# Minibinder design against a DJ-1/PfpI family protein

The target is a DJ-1/PfpI family protein from Alicyclobacillaceae.

Target sequence: MKAALMALEGCSLWQTGQLARVLVKNDWRVRTLTLQGSPIATDGGQRIASDGKLEEAVAMEYNMVLLPGGDYATASVFNAHAMRFLRQADGHNAWIAATGRGVALLAAAGMLGGLRVAVDEPTKTAFPTLFTNMRLVMGKAAVDGNIVTAHATADAEVTEAVAKYVRLLTTL

Starting binder: MKTVEEAFSDIIEELIDWLEEEGKNVSEEELKKFVKKLVKEYIPKLESEDERNVLRNMVKVLYRNLVRIRR

Folding the sequences together gives this model.
């Protein structure tokens, strides 16, 4: 079982860190994908090594995508390679867990239409036109199909939403 | 009444228990039948048709992933 961590320049790694730990504890491999295949800097000042270039990554190899937010650039939200990877992962029924500004990237990719979506106020304020064709929930996290959306501060909720699914897959 | 999240969580727990009891030799047909039974059990516990459709889609995606992984 493999998960892709989509690590954009300036991402908040902690937003999906609890989930990544659950995956590793259940013998999943977590691969860090970056736009250029080179290390990136987080918004916490860490440099993160890359396991691969996002453009070259094969979405079908991954059972889950972790998409943390952060105050990363608007160009990252609309990056064509990121959107293509996410659409392909969705097409193969990979789980996609997005938090904070990562939710805007899913919206920009056209993946949230008609779904129940949790988006925090800073993200909605930054991208007001992206959240008009979906069902915004009051809670900090929402699951709809294979897609988990959450507020930037809802790392525990996003982890809980998929932890039992990870256990089920281990039971198989 | 349950939320969609609670119903989905309960379905996963019942699947884990059933698979542990039945062992690894469960056929794809038996798995499909049991998943359908669970959906029928949980649908009436939701408050709205919108929530029912969300649960159906969540379980559909779950089932497709279970089949793919067992191959």
């Amino acid at each position: 079982m493999k998960a892709a961590l989509m690590a954009l320049e300036g991402c908040s790694l902690w937003q999906t860190g609890q989930l990544a730990r659950v995956l590793v504890k259940n013998d999943w491999r977590v691969r860090t994908l970056t736009l250029q295949g080179s290390p990136i800097a987080t918004d916490g000042g860490q440099r993160i090594a890359s396991d691969g270039k996002l453009e070259e990554a094969v979405a079908m190899e991954y059972n889950m995508v972790l998409l943390p937010g952060g105050d990363y650039a608007t160009a990252s939200v609309f990056n064509a390679h990121a959107m293509r990877f996410l659409r392909q992962a969705d097409g193969h029924n990979a789980w996609i867990a997005a938090t904070g500004r990562g939710v805007a990237l899913l919206a920009a990719a056209g993946m949230l239409g008609g779904l129940r979506v949790a988006v925090d106020e800073p993200t909605k304020t930054a991208f007001p036109t992206l959240f008009t064709n979906m069902r915004l929930v009051m809670g900090k996290a929402a699951v709809d199909g294979n897609i988990v959306t959450a507020h930037a501060t809802a790392d525990a909720e996003v982890t809980e939403a998929v932890a039992k699914y990870v256990r089920l897959l281990t039971t198989l | 009444m349950k939320t969609v999240e609670e119903a989905f969580s309960d379905i996963i727990e019942e699947l884990i228990d059933w698979l542990e009891e039945e062992g690894k030799n469960v056929s794809e047909e038996e798995l499909k039948k049991f998943v359908k039974k669970l959906v029928k059990e949980y649908i009436p516990k939701l408050e709205s048709e919108d929530e029912r459709n969300v649960l159906r889609n969540m379980v559909k995606v779950l089932y497709r992933n279970l089949v793919r992984i067992r191959r």

Every structure and effect on binding described here comes from computation, not experiment.

## Around the target's Leu168 and Leu172

Step 1. If you make Leu15Phe, Ile16Leu, Val54Thr and Arg70Gln in the starting binder, predicted binding goes down. In the parent, first-helix Leu15 and Ile16 rest on the target's Leu168, with Ile16 also reaching Arg167. On the third helix, Val54 meets the target's Arg116 and Asp144, and Arg70 meets Leu172. The variant has no reliable modelled placement, so the loss cannot be traced.

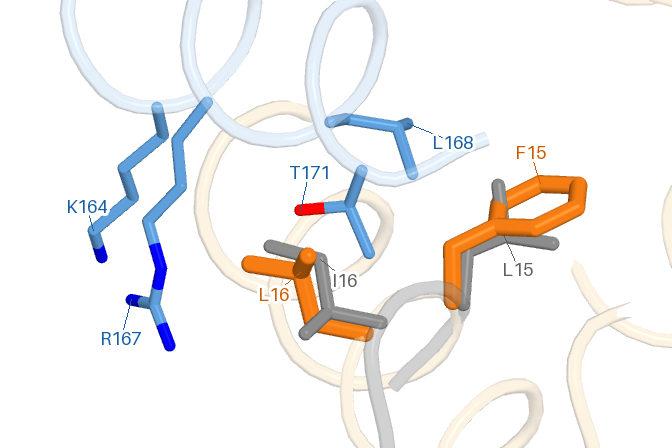
Ile16Leu and Leu15Phe by the target's Lys164, Arg167, Leu168 and Thr171, with old side chains gray, new ones orange and target residues blue. Throughout, dashed lines are the polar contacts of just the one model drawn; the discussion ignores those that don't recur across predictions.

Step 2. For the Ser9Val, Ile69Leu and Arg70Gly variant, predicted binding strength shrinks. The parent's Ser9 hydrogen-bonds to the target's Lys164, and its Ile69 nestles against Met1, Leu169 and Leu172. Valine cannot make that bond, and glycine removes the side chain at binder position 70, but the new complex is too uncertain to single out a cause.

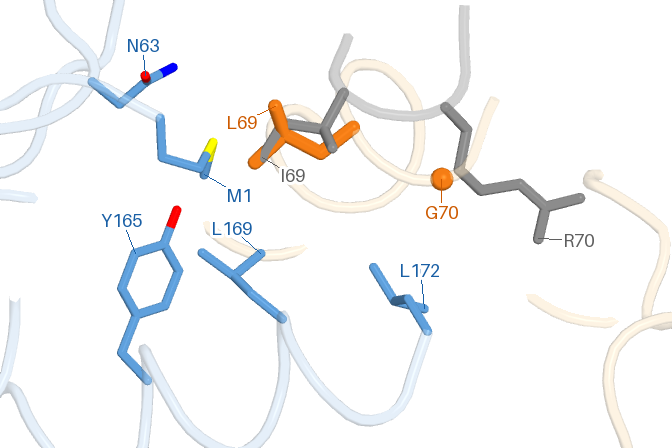
Ile69Leu and Arg70Gly near the target's Met1, Tyr165, Leu169 and Leu172.

Step 3. The thing to know about Leu15His is that it is predicted to weaken the interaction greatly. The parent's leucine makes a hydrophobic contact with the target's Leu168. No dependable pose emerges for the variant, but a polar ring probably suits that surface poorly, and may also disturb the binder's own packing.

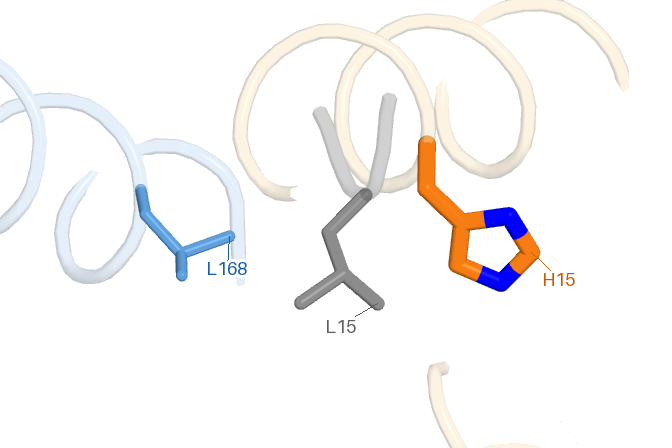
Leu15His, laid onto the parent's pose, beside the target's Leu168.

## The Gly145 loop and its neighbouring strand and helix

Step 4. The predicted verdict on Met58Thr is much improved binding. On the binder's third helix, methionine lies against the target's Val143 and Gly145. Threonine keeps the Gly145 contact and adds a hydrogen bond to its backbone. Glycine leaves its backbone accessible, which plausibly rewards a short side chain with a hydroxyl.

The first helix gains too: binder Val4 reaches the target's Arg116, while binder Glu5 touches Ala142 and bonds to the Val143 backbone. Binder Asn65 loses its bond to the target's Tyr165, and Ile69 its contact with Leu172. This variant becomes the parent.

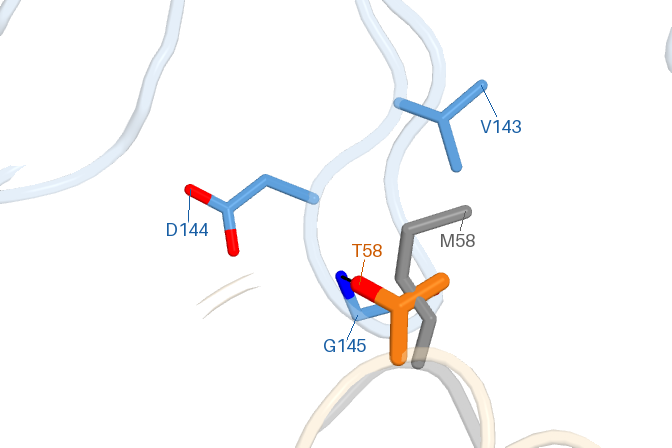
Met58Thr against the target's Val143, Asp144 and Gly145.

Step 5. With Glu5Asp, Ile12Ala, Leu19Asp and Leu62Lys in place, predicted binding is far weaker than for the parent. The parent's Glu5 forms a salt bridge with the target's Arg116. Its Ile12 and Leu62 both cover the target's Leu168, and its Leu19 meets Thr171 and Leu172. The variant cannot be placed with confidence. Shortening the acid and making hydrophobic residues smaller or charged could each contribute.

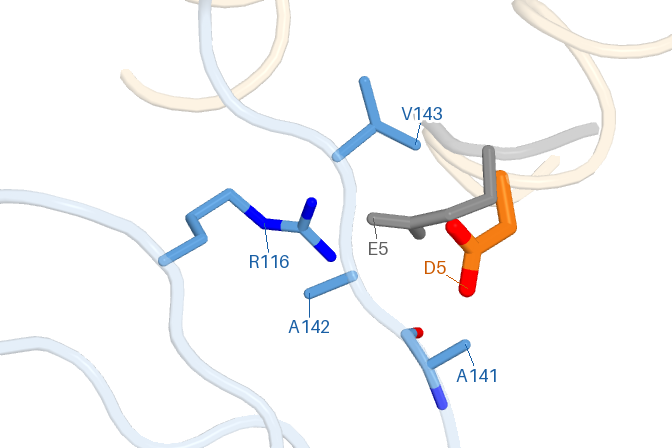
Glu5Asp, laid onto the parent's pose, near the target's Arg116, Ala141, Ala142 and Val143.

Step 6. If you make Asp10Glu, predicted binding stays put. Neither acid at this first-helix position makes a lasting contact with the target, and the charge is unchanged. The parent keeps Asp10.

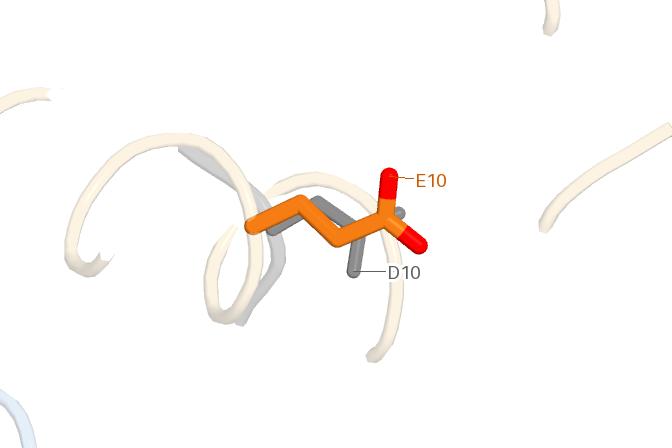
Asp10Glu, with no target residue close enough to draw.

Step 7. For the Glu20Lys, Glu22Lys and Thr58Val variant, predicted binding strength shrinks sharply. Binder position 20 gives up a salt bridge with the target's Arg167 and only grazes Thr171, while position 22 stays out of steady contact. Binder Leu19 also leaves Thr171. Valine is about the size of threonine but has no hydroxyl, so binder residue 58 loses the Gly145 bond and rests on the target's Val143. Given step 4, that bond is a likely factor, though it is not tested alone.

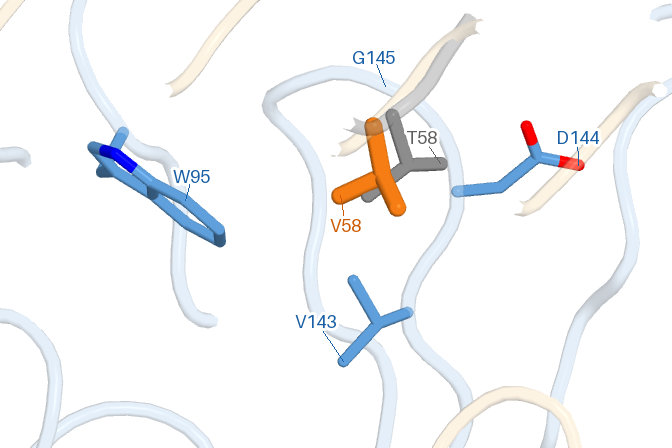
Thr58Val among the target's Trp95, Val143, Asp144 and Gly145.

## Around the target's Arg116, Asp144 and Tyr165

Step 8. Glu5Phe, Ser9Asp and Asn65Tyr together are predicted to weaken the interaction greatly. Binder Phe5 spreads over the target's Ala141, Ala142, Val143 and Ala161, but forfeits the Arg116 salt bridge and the Val143 backbone bond. Binder Tyr65 trades a bond to the target's Asn93 backbone for one to Asn63, and leans on Tyr165. New salt bridges, from binder Asp9 to the target's Lys164 and binder Glu51 to Arg116, do not rescue the variant. The lost backbone bonds may matter more than the added contacts.

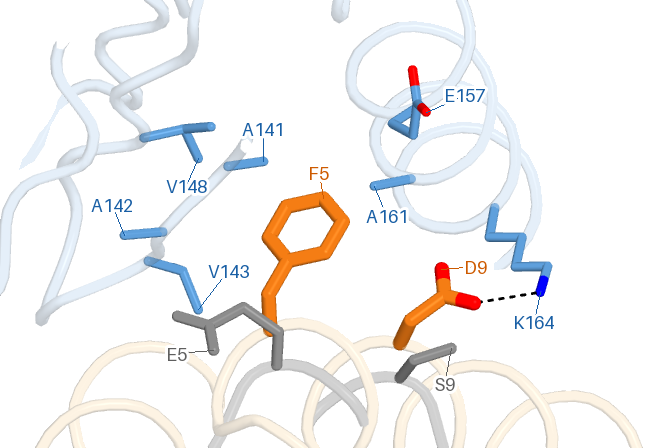
Glu5Phe and Ser9Asp near the target's Ala141, Ala142, Val143, Ala161 and Lys164.

Step 9. The predicted verdict on Val54Ala is steady binding. Valine touches the target's Arg116 and Asp144, whereas alanine reaches only Arg116, and binder Leu19 slips off Thr171. Hydrophobic bulk apparently adds little between these charged residues. The parent is unchanged.

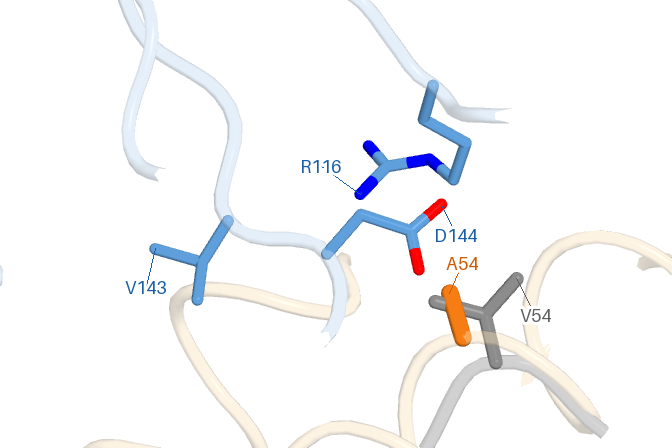
Val54Ala beside the target's Arg116, Val143 and Asp144.

Step 10. With Leu19Pro, Val54Ala and Leu66Val in place, predicted binding is about the same as for the parent. Binder Pro19 lets go of the target's Thr171 and Leu172, Ala54 keeps only Asp144, and Val66 keeps Leu172 but not Leu168. Binder Phe8, Ile16 and Leu62 also shed some packing, while Thr58 gains the target's Val143 and Asn65 regains its Tyr165 bond. The contacts do not explain why these losses and a helix-disrupting proline cost so little. The parent stays.

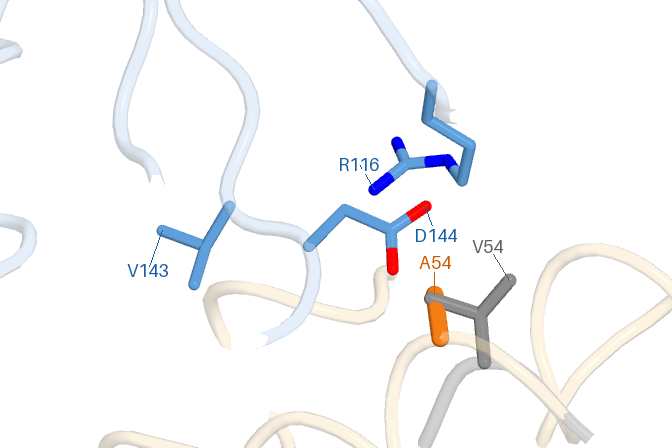
Val54Ala in this combination, near the target's Arg116, Val143 and Asp144.

Step 11. If you make Ile12Tyr, Leu62Phe, Asn65Tyr and Ile69Tyr, predicted binding goes down steeply. The parent's Ile12 and Leu62 fit against the target's Leu168, its Asn65 bonds to the Asn93 backbone, and its Ile69 touches Met1 and Leu169. All become large aromatic residues, and no trustworthy pose results. Crowding is a reasonable guess.

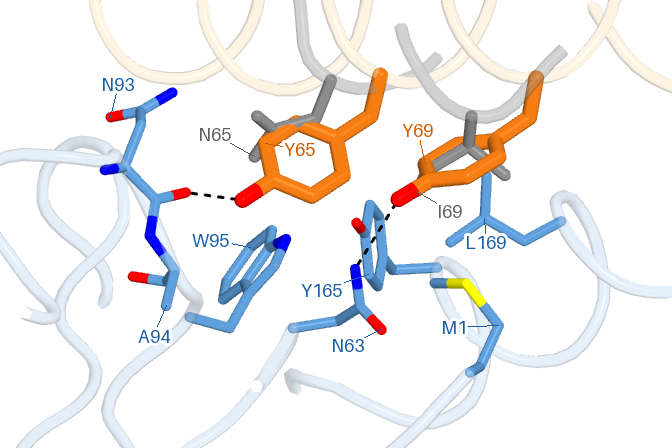
Asn65Tyr and Ile69Tyr near the target's Met1, Asn63, Asn93, Trp95, Tyr165 and Leu169.

Step 12. For the Ser48Thr, Glu51Asp, Asn57Arg and Arg64Asp variant, predicted binding strength grows. Binder position 51, previously without a steady partner, now forms salt bridges with the target's Arg116 and Arg135, although binder Asp50 loses its own to Arg135. Where Asn57 only brushes the target's Gly145, the longer, positive Arg57 pairs with Asp144. Binder Val61 also gains the target's Trp95.

Thr48, in a binder loop, merely skims the target's Arg135, and Asp64 drops a faint contact with Asn93. Better charge matching is the likeliest explanation, but no substitution is isolated. All four are carried into the new parent.

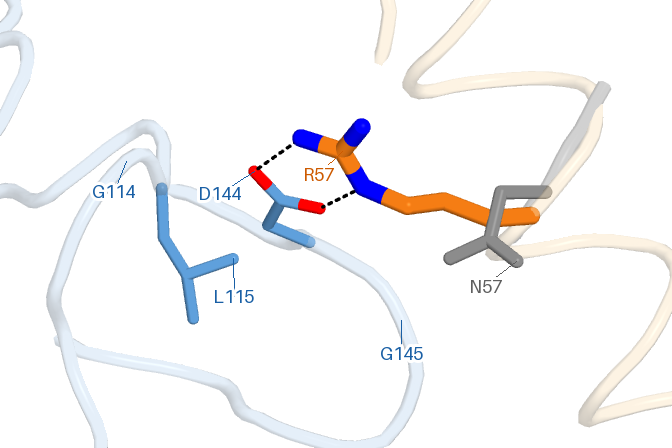
Asn57Arg by the target's Gly114, Leu115, Asp144 and Gly145.

## Along the target's Ala161 to Leu172

Step 13. The thing to know about Glu13His, Lys24Arg and Leu66Gln is that together they are predicted to weaken the interaction. The parent's Glu13 forms salt bridges with the target's Lys164 and Arg167, and histidine holds neither. In a binder loop, Lys24 bonds to the target's Thr171 backbone and touches Leu172, whereas arginine only rests on Thr171. Binder Gln66 keeps Leu172 but loses Leu168, and binder Leu19 gains Leu172. Because Val66 also loses Leu168 in step 10 without a net penalty, the lost polar contacts or glutamine's polarity seem likelier causes.

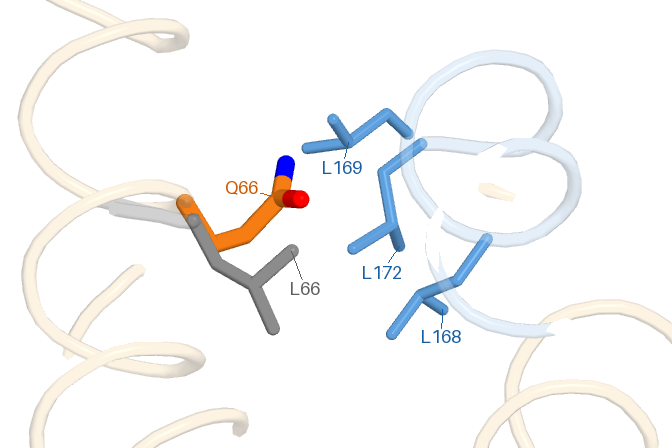
Leu66Gln beside the target's Leu168, Leu169 and Leu172.

Step 14. The predicted verdict on Ser9Leu, Glu20Lys and Val54Ala is improved binding. Binder Leu9 replaces a hydrogen bond to the target's Lys164 with packing on Ala161 and Lys164, whose long carbon chain can suit a hydrophobic partner. Binder Lys20 settles on the target's Thr171, though close to the like-charged Arg167, and Ala54 keeps only Arg116. Binder Glu5, Leu19 and Asp50 gain the target's Ala141, Leu172 and Arg135, respectively. Thr58 loses its packing on Gly145 but retains the backbone bond.

Val54Ala is neutral alone in step 9 and Glu20Lys belongs to a poorer variant in step 7, so Leu9 is a plausible but unproven source of the gain. All three pass into the parent.

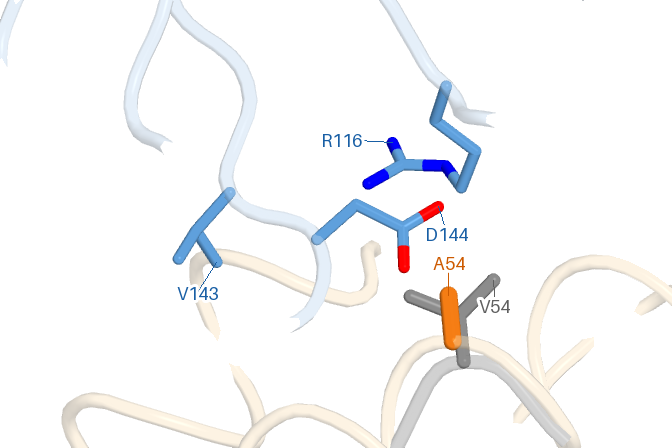
Val54Ala in this variant, with the target's Arg116, Val143 and Asp144.

Step 15. With Arg70Gln in place, predicted binding is about the same as for the parent. Both side chains lie on the target's Leu172, so the charge appears unimportant. Binder Leu19 picks up the target's Thr171, and Ile69 picks up Leu172, without a clear benefit. The parent keeps Arg70.

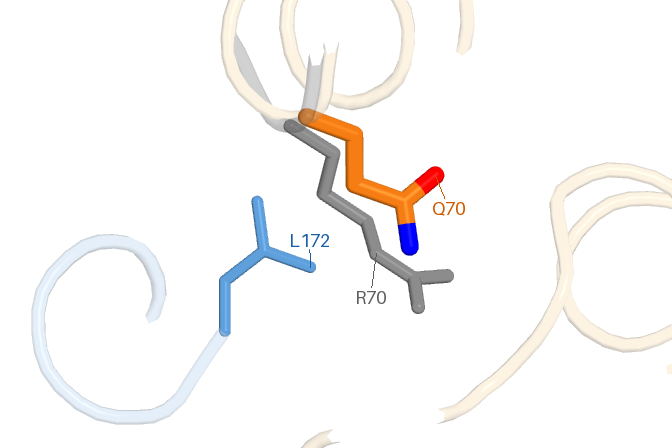
Arg70Gln against the target's Leu172.

Step 16. If you make Leu15Glu, predicted binding goes down sharply. A charged side chain replaces the leucine resting on the target's Leu168, and the model finds no convincing pose. Like histidine in step 3, glutamate probably fails to supply the hydrophobic packing needed here, whether against the target or within the binder.

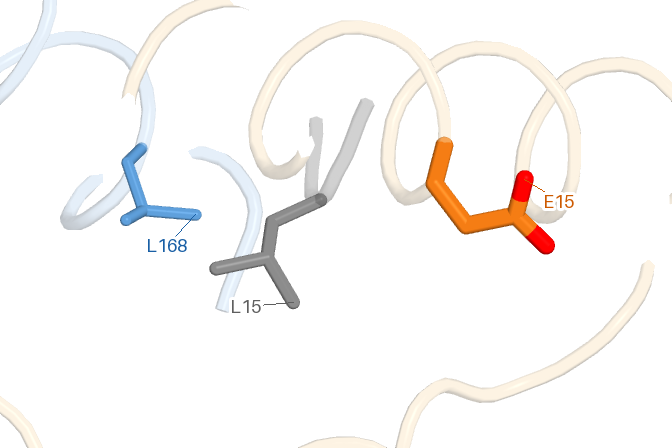
Leu15Glu, laid onto the parent's pose, beside the target's Leu168.

## What the target favors

The best design comes from step 14 and carries Ser9Leu, Glu20Lys, Ser48Thr, Glu51Asp, Val54Ala, Asn57Arg, Met58Thr and Arg64Asp. It is predicted to bind far better than the start, with a confidently modelled interface.

Final binder: MKTVEEAFLDIIEELIDWLKEEGKNVSEEELKKFVKKLVKEYIPKLETEDDRNALRRTVKVLYDNLVRIRR

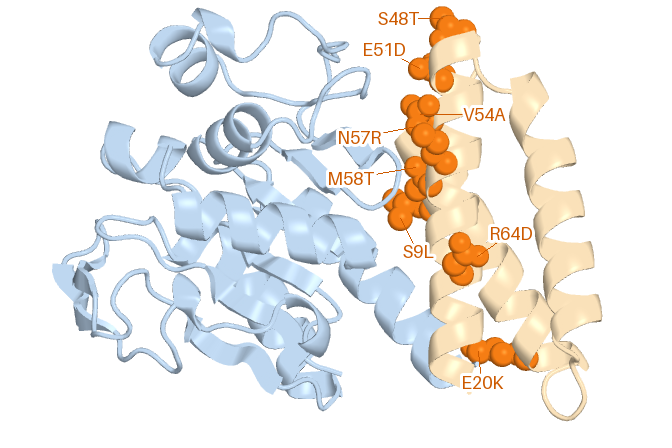
The whole final complex, with the target pale blue, the binder pale orange and side chains that differ from the start as orange spheres.

The predictions favor aliphatic side chains around the target's Leu168, supplied by binder Ile12, Leu15, Ile16, Leu62 and Leu66, with Leu15 the best supported by single substitutions. Binder Phe8 and Val61 extend this surface over the target's Trp95, Leu9 over Ala161, and Ile69 over Met1 and Leu169.

They also favor hydrogen bonds to the target's backbone. Binder Thr58, bonded to Gly145, gives the only gain isolated to one substitution, while Glu5 bonds to Val143 and Asn65 to Asn93. Matched charges have support only from combined substitutions: acids at binder positions 5 and 51 for the target's Arg116, an acid at 13 for Arg167, and arginine at 57 for Asp144.

Binder positions 10, 54 and 70 tolerate the modest changes tested alone. The predictions argue against polar or charged residues at binder position 15 and, less directly, against removing the Thr58 hydroxyl, giving up the acids at 5 and 13, or crowding positions 12, 62, 65 and 69 with aromatic rings.